User: How does this 69-residue minibinder sit on its target, a DUF1643 domain-containing protein from Bacillales?

Target: MKIVSENIKSTAVFSEDQNHEYRYLLTREWDSNKKKATVIMLNPSKATHLKFDTTIMNVHNFIIDYENESYGSYSIVNLFAYRSTDPKLLVNRRQNFEMENDKFLKDAFDNSDIIIIAWGRDFSKVNAITRREINARISNVLEILRAYQNKIYIFWDGKEELINIMPRHPVFLKSYWKLIEYNI

Starting design: KKFKEFDDLSDSEKEELFDFIVEEVGANYVLNWFDDKSSVSDVTKEEKLELLEFWFSEIKFDFEDYLAQ

Predicted starting complex, target first:
């Protein structure tokens, strides 16, 4: 019996400041010959290239097993690059840092076999100004995504009714969930 | 039982939903939400309501299925 060693490459792109307040991209790759997935969420939280949070751990474990292990990497991008666990704090984001985000979105979308929209479905609990800005950003990113319609998916628990279904956030994602096509 | 909105839950249903979320995501996730807690038992009723109201739209259908069992 032979013994083998296997590797994973983990990369994150941050703003150039002491606290890395903006994360534009988080990528993990273990097989460059397999399919590539991009997941787009609302905004980053605590996860880095070195550290998981619950959301990223759920996505990581889901992608690794999906479709008979046919995926070899994932990239995490976001509507906003500003890092915060609480989306109410999005009011603190600065436009000069956020303006860099779209190039990372487009590069990730261009280089992926699938795009999973996972930014969540109910923003009624943030203040009205922030909610309006989130909805405007979603509209802008959906315009970018229209060029990629043939590879857009969302997470599905296998049970929720499909009519008018909206993208779920991965915080409660289970390894046995599915991806379904999502028409934007 | 189906819920239209968070306020449809009784106080006992809200406590049950909190316990359900802890089972689903683990205590560490819940504690990280608040930054200043060392145990789930230290989370106050008002703090629980904040977390529940925030995540309700993402867990609603799972909770309804759980209650129907």
């Amino acid at each position: 019996m032979k013994i083998v060693s296997e590797n994973i490459k983990s990369t994150a792109v941050f703003s150039e400041d002491q606290n890395h307040e903006y994360r534009y991209l988080l990528t993990r790759e273990w097989d460059s010959n397999k399919k590539k997935a991009t997941v787009i969420m609302l905004n980053p939280s605590k996860a880095t290239h070195l550290k998981f949070d619950t959301t990223i751990m759920n996505v990581h474990n889901f992608i690794i097993d999906y479709e008979n292990e046919s995926y070899g990497s994932y990239s995490i991008v976001n509507l906003f690059a500003y890092r915060s666990t609480d989306p109410k704090l999005l009011v603190n984001r600065r436009q000069n840092f956020e303006m860099e985000n779209d190039k990372f979105l487009k590069d990730a979308f261009d280089n992926s076999d699938i795009i999973i929209i996972a930014w969540g479905r109910d923003f009624s609990k943030v203040n009205a100004i922030t909610r309006r800005e989130i909805n405007a950003r979603i509209s802008n990113v959906l315009e970018i995504l229209r060029a990629y319609q043939n590879k857009i998916y969302i997470f599905w628990d296998g049970k929720e009714e499909l009519i008018n279904i909206m993208p779920r956030h991965p915080v409660f994602l289970k390894s046995y969930w599915k991806l379904i096509e999502y028409n934007i | 039982k189906k819920f239209k909105e968070f306020d449809d839950l009784s106080d006992s249903e809200k406590e049950e939903l909190f316990d359900f979320i802890v089972e689903e995501v683990g205590a560490n996730y819940v504690l990280n939400w608040f930054d200043d807690k060392s145990s789930v038992s230290d989370v106050t009723k008002e703090e629980k309501l904040e977390l529940l109201e925030f995540w309700f739209s993402e867990i609603k259908f799972d909770f309804e299925d759980y209650l129907a069992q």

Expert: Binder residues Ile21 and Val25 in helix 1, Tyr29 in helix 2, and Trp55 and Ile59 in helix 3 gather around target Val171 and Phe172. Acidic binder side chains pair with nearby lysines and an arginine. All structures and effects here come from comparing predictions, not from measurements.

User: Is a candidate with Glu53 to Tyr, Trp55 to Leu, Ile59 to Phe and Asp65 to Glu stronger or weaker?

Expert: Predicted weaker, so the start remains the baseline. These helix 3 positions originally meet target Lys125, Lys159, His169, Val171 and Phe172. Without a reliable new pose, the cause is unclear.

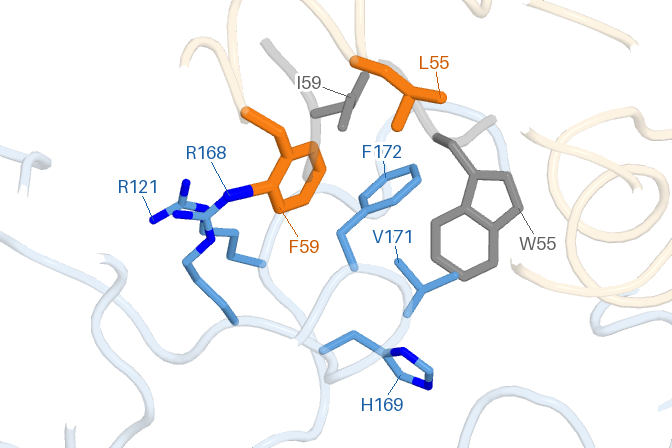
Ile59 to Phe and Trp55 to Leu near target Phe172, with old side chains gray, new ones orange and target residues blue. Dashes in these pictures mark polar contacts in a single prediction; the discussion ignores those that don't recur across predictions.

User: What's the likely effect of Trp33 to Leu and Glu58 to Asn?

Expert: A predicted loss in binding, with uncertain placement. Binder Trp33 only grazes target Thr85, but Glu58 hydrogen-bonds to the target backbone at Arg121 and His169, which shorter, neutral asparagine may fail to do.

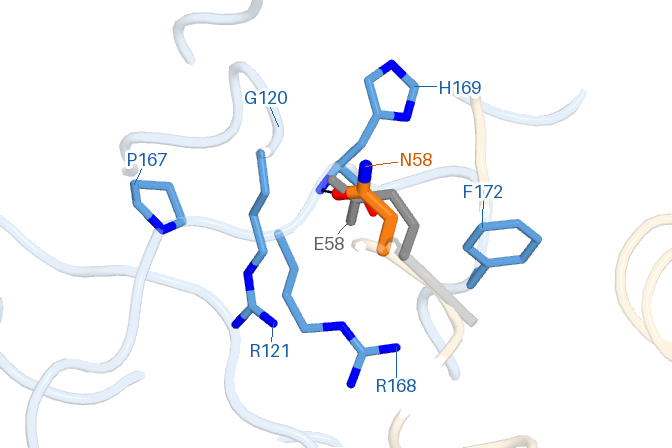
Glu58 to Asn near target Arg121, Arg168 and His169.

User: Do Tyr29 to Phe and Phe54 to Tyr make the binder stickier?

Expert: Yes, stickier as modelled, and this becomes the baseline. Ring 29 still lies against target Thr54 and Val171, and ring 54 against Pro87. One loses a hydroxyl and the other gains one, but the contacts don't explain the improvement.

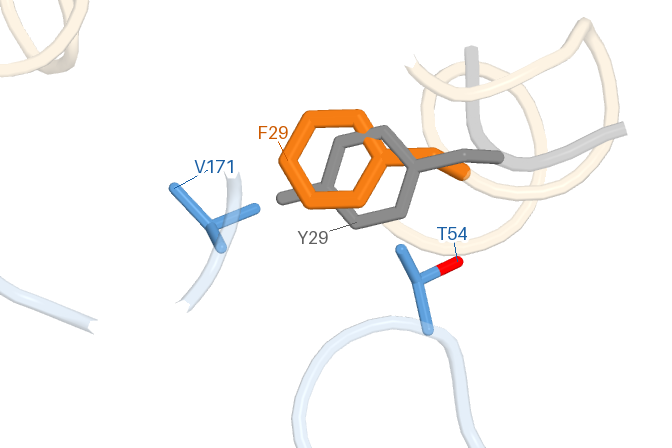
Tyr29 to Phe beside target Thr54 and Val171.

User: Do Trp33 to Tyr, Asp36 to Gly, Leu51 to Phe and Tyr54 to Gln weaken or strengthen the grip?

Expert: They greatly weaken the predicted grip, leaving no dependable pose. In the baseline, Trp33 covers target Thr85, Asp86 and Pro87, and Tyr54 shares that proline. Shrinking one ring and removing the other may undo this packing. Binder positions 36 and 51 start without steady contacts.

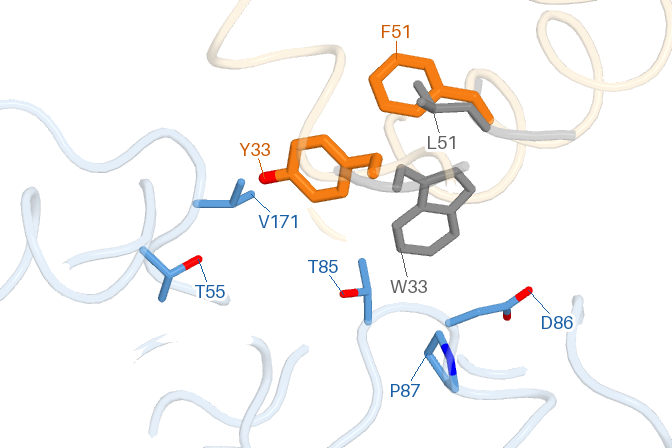
Trp33 to Tyr and Leu51 to Phe, overlaid on the earlier pose near target Thr85 and Pro87.

User: Which describes Glu24 to Pro with Phe61 to Ile: stronger or weaker?

Expert: Weaker, by prediction. Binder position 61 still touches target Glu160, but position 24 loses its salt bridge to target Lys174. Proline may also distort helix 1.

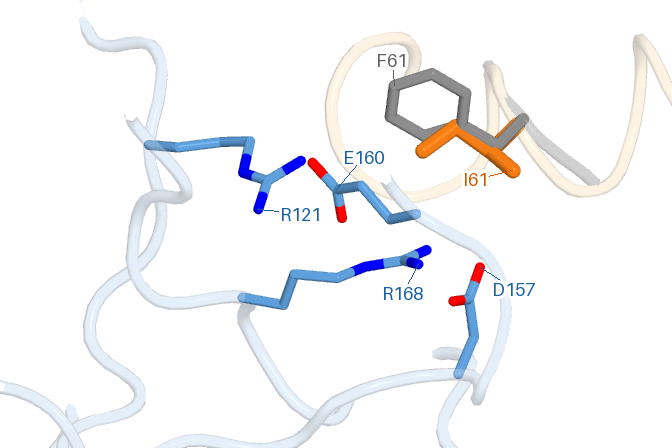
Phe61 to Ile near target Glu160.

User: What should follow from Trp33 to Tyr and Trp55 to Phe?

Expert: A large computed loss in binding, with no trustworthy placement. Baseline Trp55 spans target His169, Val171 and Phe172, while Trp33 covers Thr85 through Pro87. Smaller rings may cover both patches poorly.

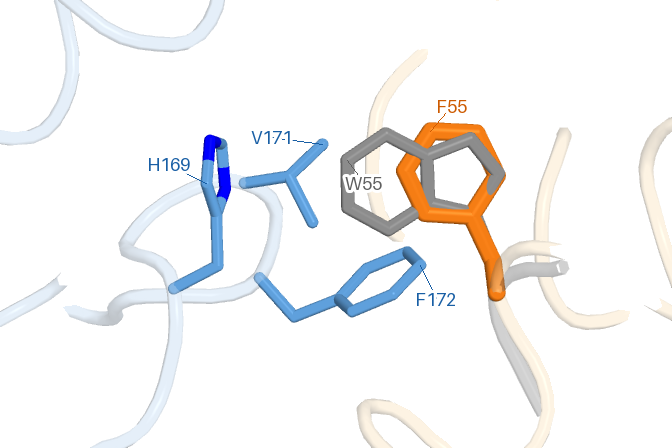
Trp55 to Phe beside target His169, Val171 and Phe172.

User: Is the binder stickier with Phe29 to Tyr and Phe61 to Ser?

Expert: Yes, predicted stickier, and both carry forward. The restored Tyr29 keeps target Val171 and trades Thr54 for Thr85. Small, polar Ser61 replaces packing against target Glu160 with a hydrogen bond to Lys159, plausibly suiting this charged edge. Either substitution could be responsible.

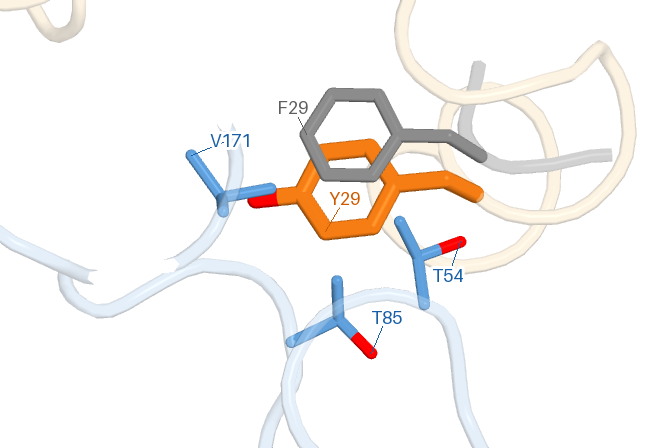
Phe29 to Tyr among target Thr54, Thr85 and Val171.

User: How does the grip respond to Tyr54 to Leu and Trp55 to Ser?

Expert: It is expected to weaken sharply. Helix 3 gives up the rings that meet target Pro87 and the Phe172 patch, probably losing much buried surface, although the new arrangement is unresolved.

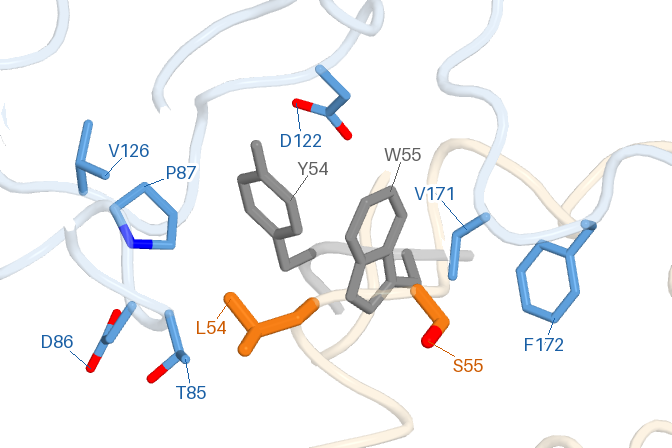
Tyr54 to Leu and Trp55 to Ser near target Pro87 and Phe172.

User: Stronger or weaker with Glu24 to Arg, Glu50 to Gln, Glu53 to Pro and Asp65 to Ser?

Expert: Far weaker in the prediction, with no convincing pose. The four acids meet target Lys174, Lys88, Lys125 and Lys159, respectively. Removing them probably spoils the charge match, and proline may disrupt helix 3.

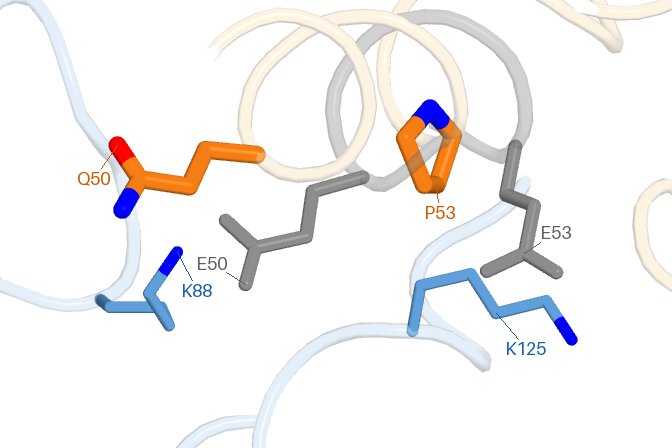
Glu53 to Pro and Glu50 to Gln near target Lys88 and Lys125.

User: What's the likely effect of Trp55 to Phe and Ser57 to Gly?

Expert: A large predicted loss. Binder Phe55 retains target Val171 and Phe172 but misses His169. Gly57 merely brushes target Arg121, where serine rests in the baseline, and may loosen the helix.

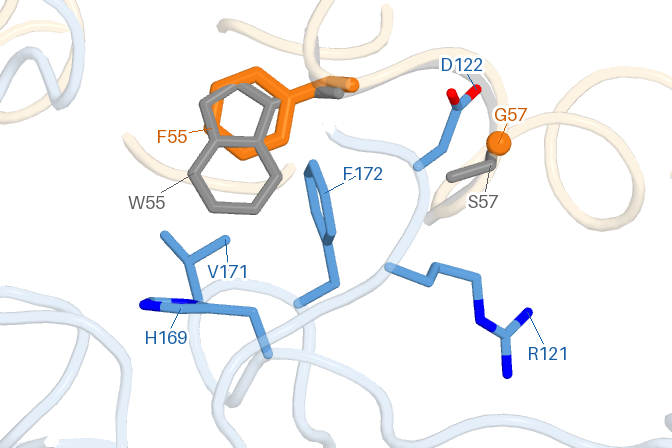
Trp55 to Phe and Ser57 to Gly near target Arg121 and His169.

User: Do Tyr29 to Phe and Trp55 to Tyr make it stickier?

Expert: No, much less sticky as modelled. Binder Phe29 switches from target Thr85 to Thr54, and Tyr55 fails to reach target His169. Since Phe29 appears in an earlier improvement, losing tryptophan's broad double ring is the likelier cause.

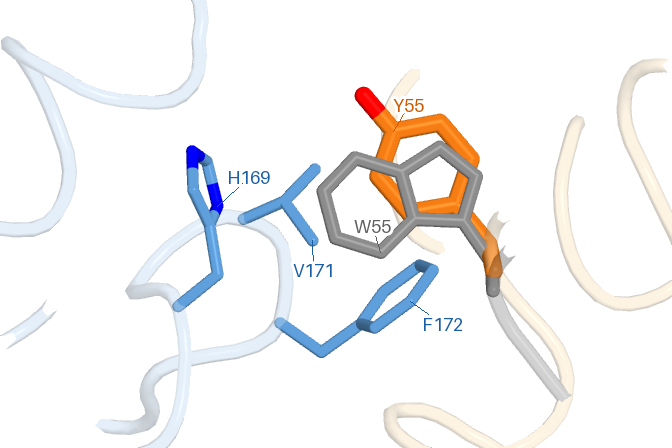
Trp55 to Tyr beside target His169, Val171 and Phe172.

User: Do Ser57 to Asp and Tyr66 to Lys weaken or strengthen the grip?

Expert: They strengthen the predicted grip and join the baseline. Binder Asp57 keeps the packing against target Arg121 and adds a salt bridge to it. That pairing may explain the gain, though Lys66, which like the tyrosine makes no steady contact, could help indirectly.

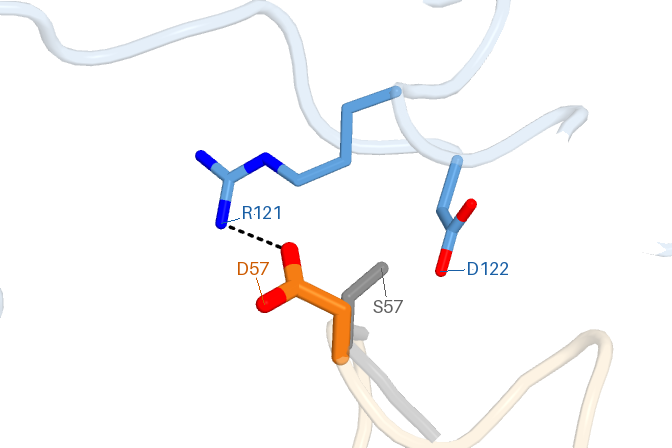
Ser57 to Asp beside target Arg121 and Asp122.

User: Is a candidate with Glu50 to Asn, Tyr54 to Ile, Asp57 to Pro and Asp62 to Glu stronger or weaker?

Expert: Predicted weaker. Binder Asn50 swaps a salt bridge for hydrogen bonds to target Asp86 and Lys88, Ile54 loses target Val126, and Glu62 pairs with target Arg168 instead of Lys159. Pro57 forfeits the bridge to target Arg121 and may strain helix 3.

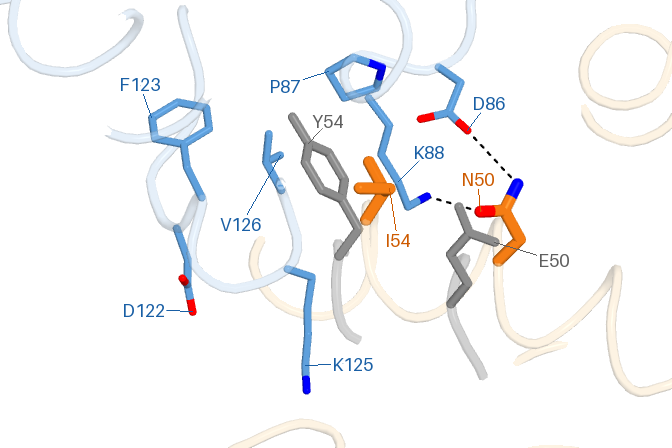
Tyr54 to Ile and Glu50 to Asn near target Pro87 and Lys88.

User: What should follow from Ile21 to Val and Ile59 to Asn?

Expert: No real change in predicted binding, so the baseline stays. The binder's shorter Val21 scarcely reaches target Phe172, while Asn59 keeps touching that ring and adds a hydrogen bond to target Arg168. The effects may cancel.

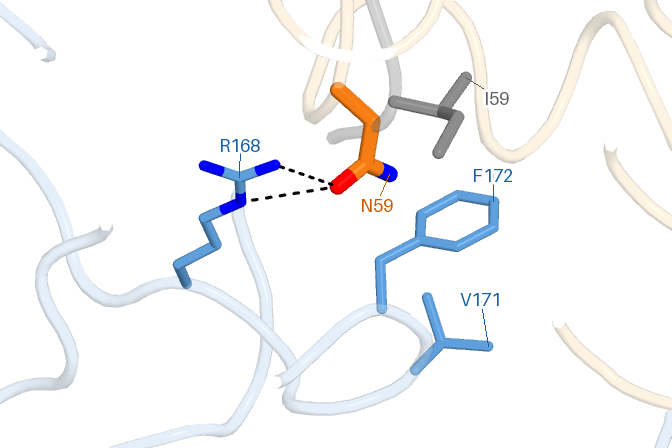
Ile59 to Asn near target Arg168 and Phe172.

User: Is it stickier with Trp33 to Leu, Glu50 to Gln, Tyr54 to Phe and Asp57 to Lys?

Expert: No, far less sticky by prediction. Binder Leu33 loses target Asp86 and Pro87, Gln50 loses the salt bridge to target Lys88, and Phe54 loses target Val126. Lys57 puts positive charge beside target Arg121. Any of these could contribute.

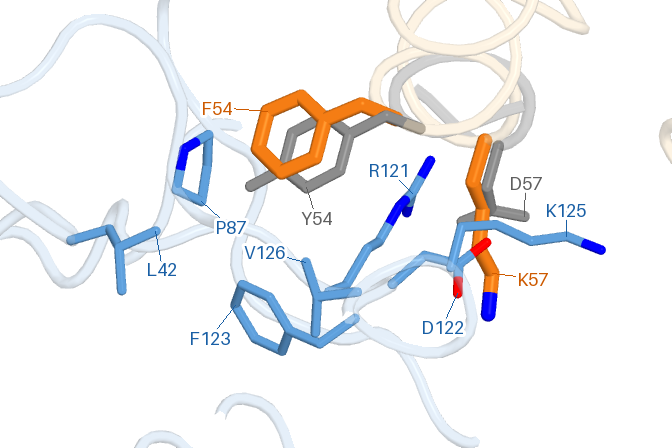
Tyr54 to Phe and Asp57 to Lys near target Pro87 and Arg121.

User: Do Phe6 to Leu, Asp19 to Asn, Asp35 to Ser and Glu58 to Asp weaken or strengthen the grip?

Expert: They strengthen the modelled grip, and all carry forward. Only position 58 steadily touches the target. Its shorter acid gives up target His169 and shifts its salt bridge from Arg168 to Arg121, while binder Asp57 trades its own bridge for a backbone hydrogen bond. These exchanges don't single out a cause.

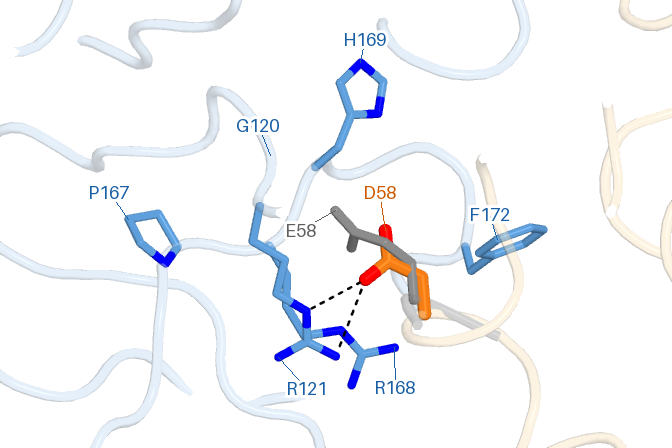
Glu58 to Asp among target Arg121, Arg168 and Phe172.

User: Which design is best overall?

Expert: That candidate, predicted to bind far better than the start: KKFKELDDLSDSEKEELFNFIVEEVGANYVLNWFSDKSSVSDVTKEEKLELLEYWFDDIKSDFEDKLAQ

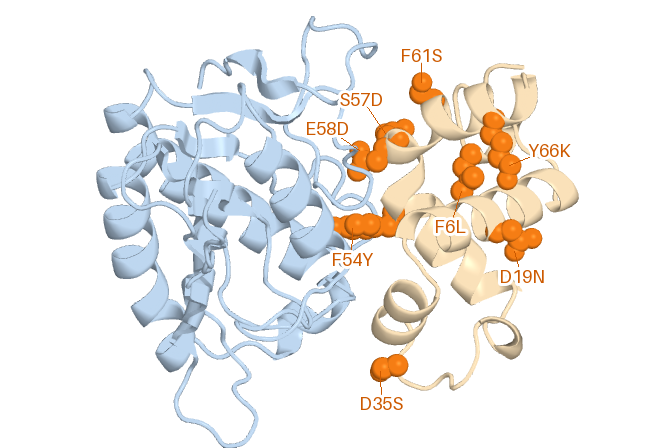
The final complex, with the target pale blue, the binder pale orange and side chains differing from the start as orange spheres.

User: What does this target want from a binder?

Expert: The predictions favor a nonpolar center edged with acids. Binder Trp55 spans target His169, Val171 and Phe172, supported by Ile21, Val25, Tyr29 and Ile59, while Trp33 and Tyr54 cover target Pro87. Every candidate replacing either tryptophan fares worse, though always alongside other substitutions.

Around that center, they favor binder acids at 24 for target Lys174, at 50 for Lys88, at 57 and 58 near Arg121, and at 62 and 65 for Lys159, with small, polar serine at 61. They argue against shrinking the tryptophans, stripping those acids, placing positive charge at 57, or putting proline or glycine in the contacting helices.